# A nanobody against a Legionellales UPF0235 protein

How can a binder cover a surface where aromatic rings lie among charged side chains? Rings favor close packing, while charges shielded from water need polar partners. UPF0235 protein A3E88_03555, from Legionellales bacterium RIFCSPHIGHO2_12_FULL_35_11, poses this problem to a nanobody.

Target sequence: MKSDLQLKIYLQPGAKKSEIVGKHGECVKIKVQSQPVDGKANEALINFLSEKFSIAKSSISITAGLKSRFKTICIKNCDEQCGIQIQKILNGEL

Starting nanobody: EVQLAESGGGLVEPGGSLRLSCAASGRISSILSMGWGRQAPGKQRELVATIFDDGDTYYVDSVKGRFTISRDNAKNTVYLQMNSLKPEDTAVYYCNADLLDSSGRFVESWGQGTQVTVSS

Computed backbone of the complex, before any changes:
């Protein structure tokens, strides 16, 4: 069985393009191309992570910080290969 | 502990200008963003302007072209220059910051607010 992966994110909306900026303390800073309203920014984040990590949107949820730039993301059913790939992407290795 | 100290509010006629400032102090490792929200009586607080650590800025549509946010990183201070003020800008203006404290933990902080009143 696959396990769940949790990520702590600092989200900056309103960017010209979505990108992973890098580690900032205990979080990864991510910029998203969206209007800076909670629902649109959250949707843009989920869409970006789905595309970037090559995983289904239904596997991604925001478990804390729906109305905050500091967010906790849960990625469900992440096998060992998925976890390795995500970690490489977060570290800028892919 | 982190503290935000606002100043610069007051009473001004329509068309006038005010400059708000906010200094962040305390156990701060780094600042991810500083900005301003406002709350008029009977309304929800709205974000007005934000400046991020990379220099990007955000403004709510109602103040674009009239308000300018800037910062002094050496003093951990953010400024809001408010020009062409309208009665609709009347509110308590709150400084906010997203930051890392000296222990590396994320903190979202808000000031106590400064009153801006635009009235003839």

All structures and binding effects here come from computation, not experiment. Numbering runs sequentially along each chain, without an antibody scheme. Each mutant carries one nanobody substitution and is compared with the current lead, initially the starting sequence.

## CDR3 and the region around target H24

Problem: L99 in CDR3 only grazes target F70. Does L99F bring stronger predicted binding?

Solution: No, it matches the lead and is set aside. F99 finds no steady partner, so the ring probably adds little.

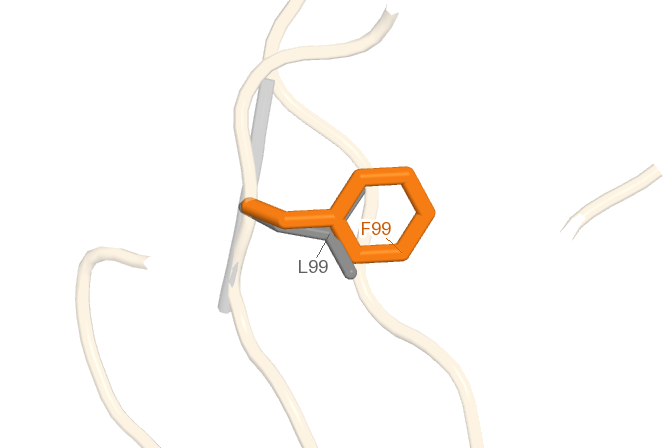
L99F, with no target residue near enough to draw; close-ups show old side chains gray, new ones orange and target residues blue. The close-ups each come from a single predicted structure, whose polar contacts are dashed; some don't hold up in repeat predictions, and the text doesn't count them.

Problem: L100 in CDR3 rests against target G25. Is L100F one to keep, cut or regard with indifference?

Solution: Keep; predicted binding improves, making this the lead. F100 reaches target H24, G25 and C27. Although some neighbouring contacts with target E26 and F70 lapse, the broader side chain seems useful in this version of the loop.

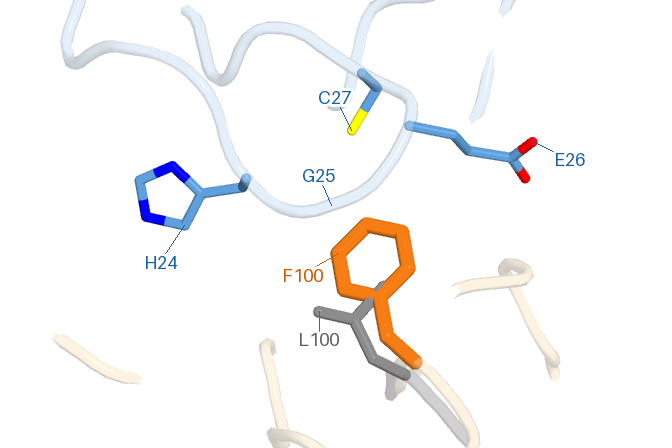
L100F with target H24, G25, E26 and C27.

Problem: L32 in CDR1 lies against target Y10 and H24. Does L32F make the nanobody bind better?

Solution: No, it is predicted to bind worse and is dropped. F32 keeps both partners, but binder F52 leaves target Y10, and binder F106 loses its backbone hydrogen bond to target E26. The extra bulk may displace neighbours.

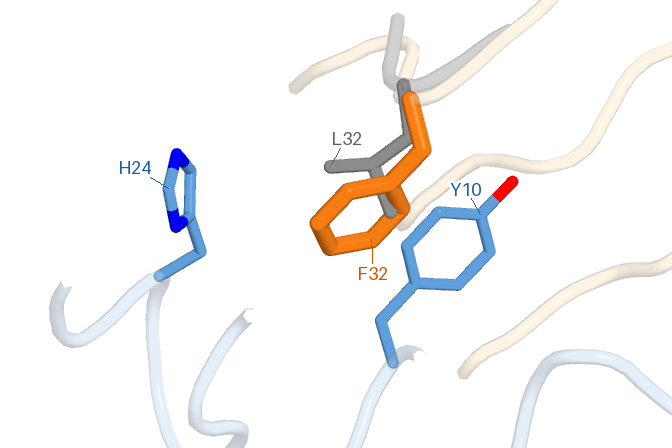
L32F with target Y10 and H24.

Problem: D53 in CDR2 forms a salt bridge with target K29. Does the D53E mutant bind less well?

Solution: No, just as well in the model, and D53 stays. E53 retains the bridge, packs against K29 and hydrogen-bonds to target H24. The shared negative charge may matter more than reach.

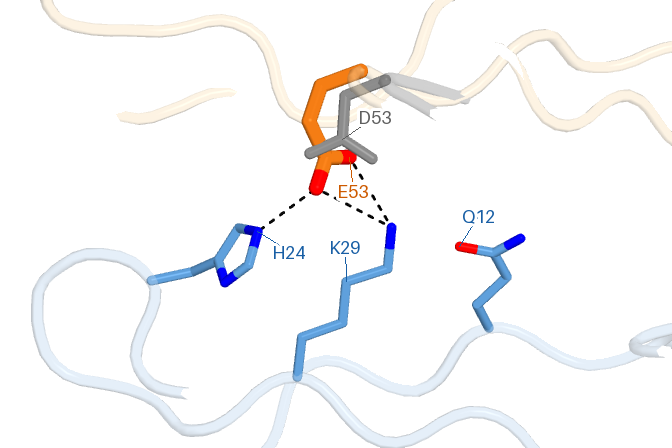
D53E with target Q12, H24 and K29.

Problem: F106 in CDR3 contacts target Y10 and F70, and its backbone hydrogen-bonds to target E26. Is binding stronger or weaker with F106L?

Solution: Weaker, by prediction, so F106 stays. L106 packs against target E26, C27 and F70 but gives up Y10 and the hydrogen bond. With contacts both gained and lost, the cause is unclear.

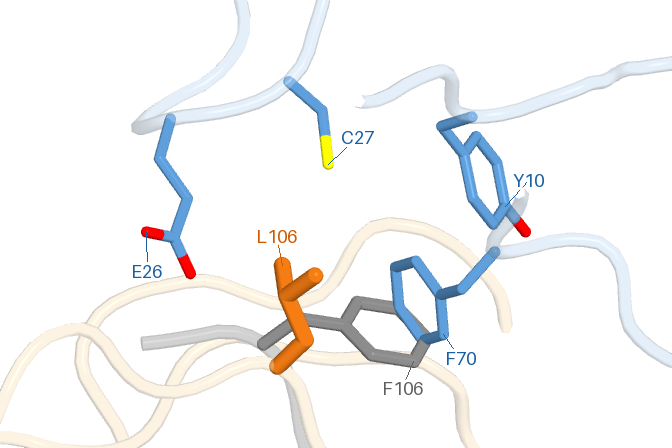
F106L with target Y10, E26, C27 and F70.

## Around target Y10, R69 and F70

Problem: D98 in CDR3 packs against and hydrogen-bonds to target Y10, and pairs with the charge of target R69. Does D98S strengthen binding?

Solution: No, predicted binding weakens greatly, and the mutant is discarded. No reliable bound arrangement emerges. Serine, shorter and neutral, probably cannot serve both partners.

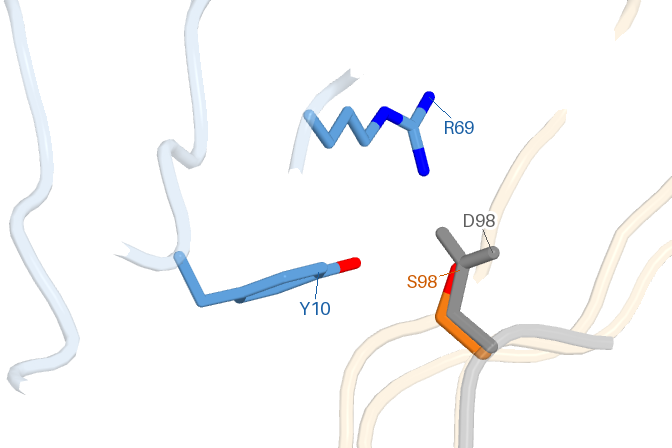
D98S with target Y10 and R69.

Problem: S33 in CDR1 hydrogen-bonds to target Y10 and R69. What is the call on S33P: keep, cut or indifferent?

Solution: Cut; predicted binding worsens sharply. The model cannot place the nanobody with confidence. Proline's ring may crowd this spot or distort the backbone.

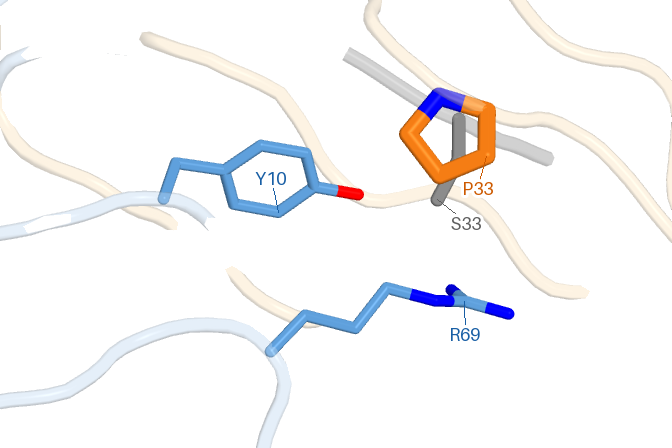
S33P with target Y10 and R69.

Problem: F106 in CDR3 still meets target Y10 and F70, with a backbone bond to target E26. Does F106P improve binding?

Solution: Yes, predicted binding goes up, and this becomes the lead. P106 lies against target E26 and F70, while binder L32, D98 and F100 all gain contact with F70. A compact residue may let them close around that ring.

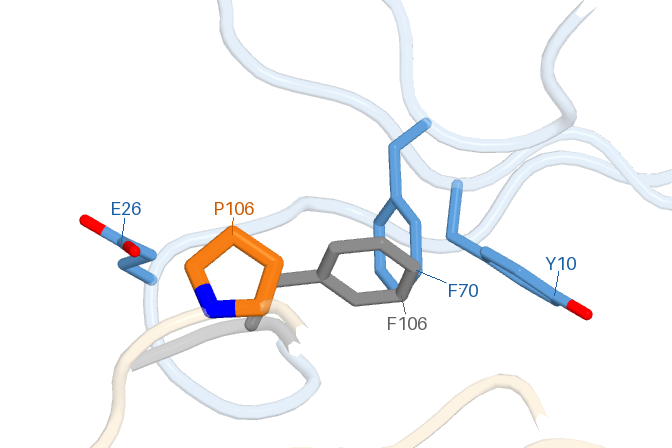
F106P with target Y10, E26 and F70.

Problem: D98 now touches target F70, besides its hydrogen bond to Y10 and salt bridge with R69. Does the D98Q mutant bind less well?

Solution: Yes, less well in the model, so D98 remains. Q98 touches all three and hydrogen-bonds to Y10 and R69, but cannot form a salt bridge. Together with D98S, this suggests that the charge matters.

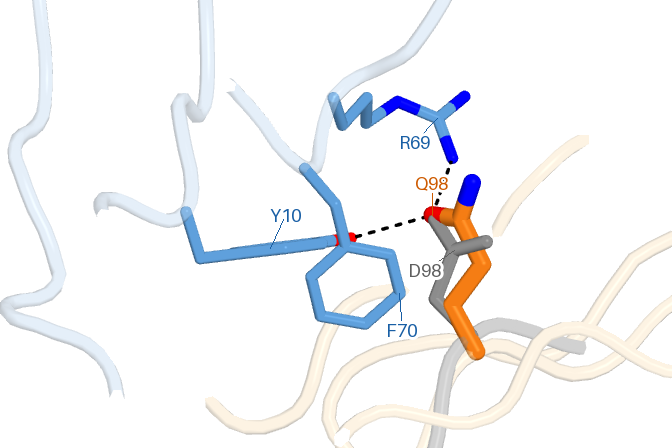
D98Q with target Y10, R69 and F70.

Problem: F100 in CDR3 spans target H24, G25, C27 and F70. Is binding stronger or weaker after the reversion F100L?

Solution: Neither; it is predicted to be about equal, and F100 stays. L100 retains only H24, but binder G104 and R105 engage target E26, and binder P106 reaches target C27. The loop apparently compensates, so the ring's advantage seems to depend on its neighbours.

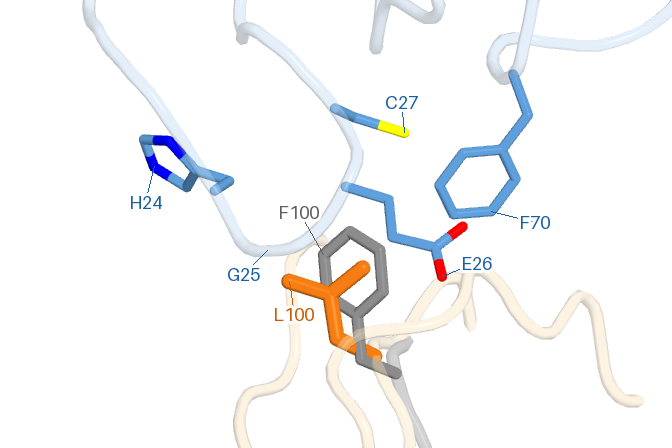
F100L with target H24, G25, E26, C27 and F70.

## Across the CDRs, from target P36 to E26

Problem: Y58 in CDR2 leans on target P36. Does Y58I bring about stronger binding?

Solution: Yes, stronger binding is predicted, and it is carried forward. I58 has the same partner, so the contacts do not explain the gain. A smaller nonpolar side chain may simply fit the proline better.

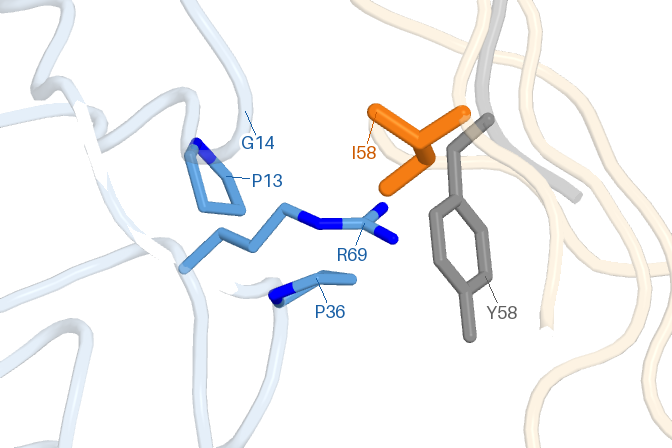
Y58I with target P13, G14, P36 and R69.

Problem: P106 in CDR3 sits against target E26 and F70. Keep, cut or indifferent for P106S?

Solution: Indifferent; predicted binding is flat, and P106 stays. S106 holds on to F70 and hydrogen-bonds to E26 through both backbone and side chain. Small size may therefore matter more than proline's rigidity.

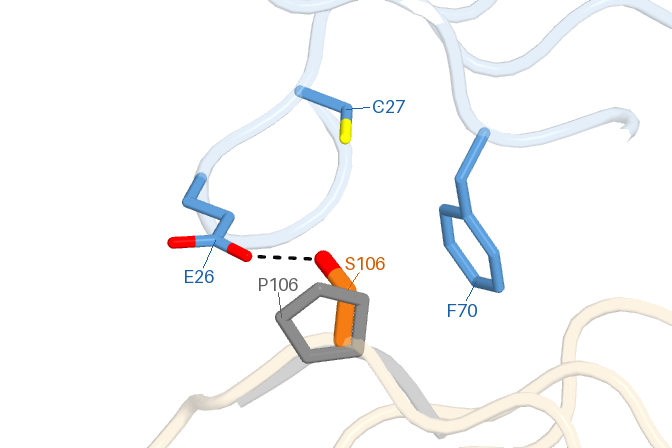
P106S with target E26, C27 and F70.

Problem: S33 in CDR1 still bonds with target Y10 and R69. Does S33I make the nanobody bind better?

Solution: No, it is predicted to bind far worse and is rejected. I33 merely packs against R69. Hydrogen bonds from binder T50 to R69 and binder D98 to Y10 also disappear, suggesting that the branched side chain disrupts the surrounding polar network.

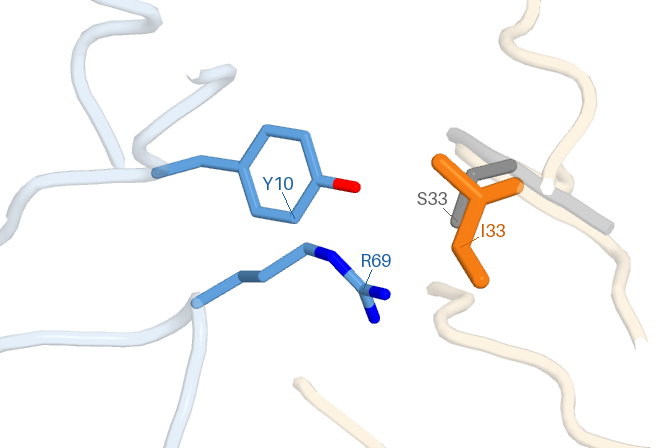
S33I with target Y10 and R69.

Problem: E108 in CDR3 just brushes target S68 and F70. Does the E108T mutant bind less well?

Solution: No, just as well by prediction, and E108 stays. T108 is equally peripheral, so charge here probably contributes little.

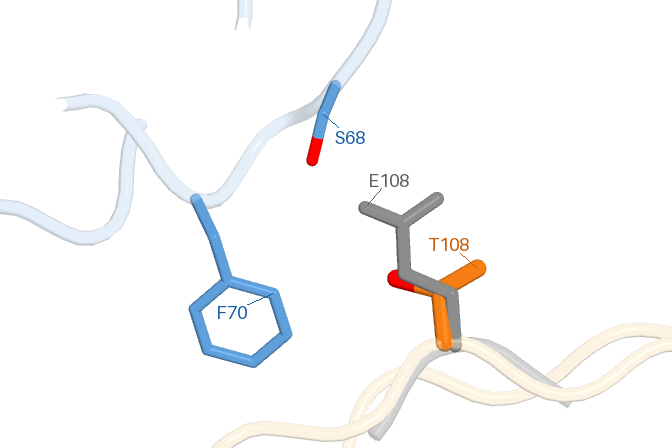
E108T with target S68 and F70.

Problem: G104 in CDR3 has only a glancing contact with target E26. Is binding stronger or weaker with G104N?

Solution: Neither; computed binding is about equal, leaving the lead unchanged. N104 also scarcely meets E26, and its amide probably faces water.

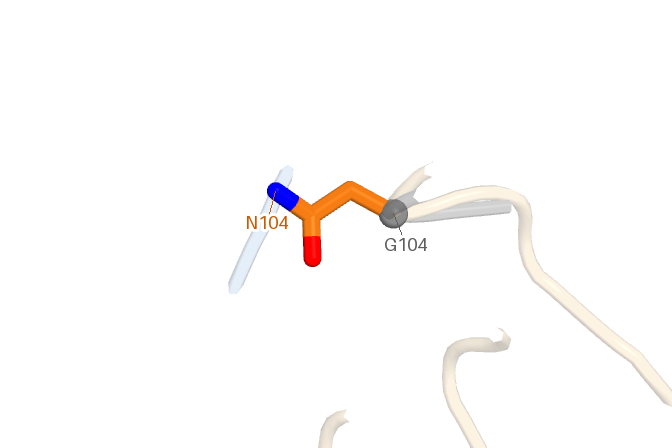
G104N, with no target residue near enough to draw.

Problem: S33 in CDR1 offers its hydroxyl to target Y10 and R69. Does S33G bring stronger binding?

Solution: No, predicted binding matches the lead, which keeps S33. G33 loses both hydrogen bonds and only skims Y10. Set beside proline and isoleucine, this suggests that avoiding bulk matters more than the hydroxyl.

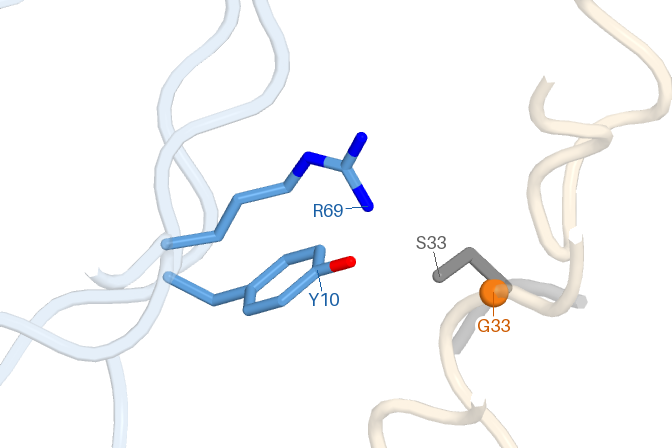
S33G with target Y10 and R69.

Problem: D56 in CDR2 forms a salt bridge with target K31. Is D56Y a keep, a cut or a matter of indifference?

Solution: Cut; predicted binding worsens. Y56 packs against target G14 and hydrogen-bonds to its backbone, but the bridge goes, as does binder P106's contact with target E26. The new contacts probably cannot repay the lost charge pairing.

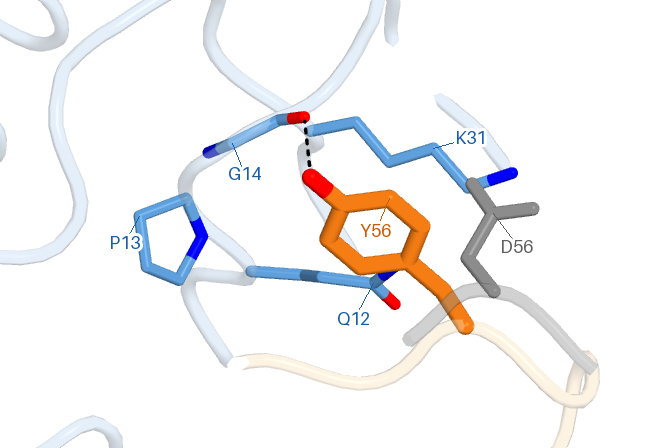
D56Y with target Q12, P13, G14 and K31.

## The whole interface

The best design carries Y58I/L100F/F106P. It has a confidently modelled interface and is predicted to bind far better than the starting nanobody.

Final sequence: EVQLAESGGGLVEPGGSLRLSCAASGRISSILSMGWGRQAPGKQRELVATIFDDGDTIYVDSVKGRFTISRDNAKNTVYLQMNSLKPEDTAVYYCNADLFDSSGRPVESWGQGTQVTVSS

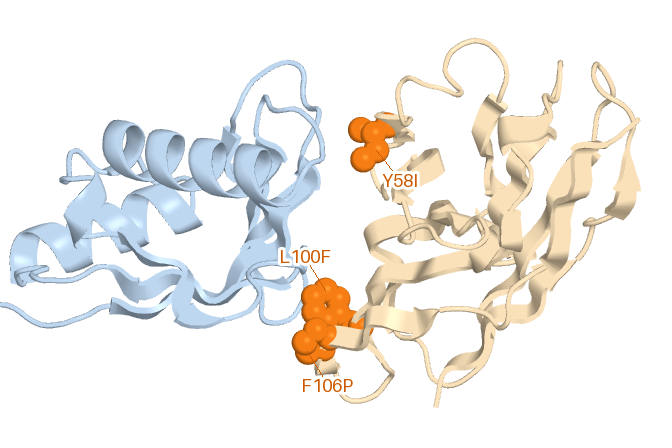
The final complex, with the target pale blue, the nanobody pale orange and the substituted side chains as orange spheres.

Around target Y10 and R69, the predictions favor aspartate at binder 98 and serine or glycine at 33, alongside the untested binder T50 and F52. They also favor acidic partners for the target's lysines: aspartate or glutamate at binder 53 for K29, and aspartate at 56 for K31, which the untested binder D54 also engages.

For packing, the predictions favor leucine at binder 32, isoleucine at 58 against target P36, and compact proline or serine at 106 beside target E26 and F70. Phenylalanine at binder 100 covers the target's H24 region, though leucine does as well once P106 is present. The substitutions tried at binder 99, 104 and 108 make little difference.

The predictions argue against removing the negative charge at binder 98 or 56, placing proline or isoleucine at 33, enlarging 32 to phenylalanine, or putting leucine at 106.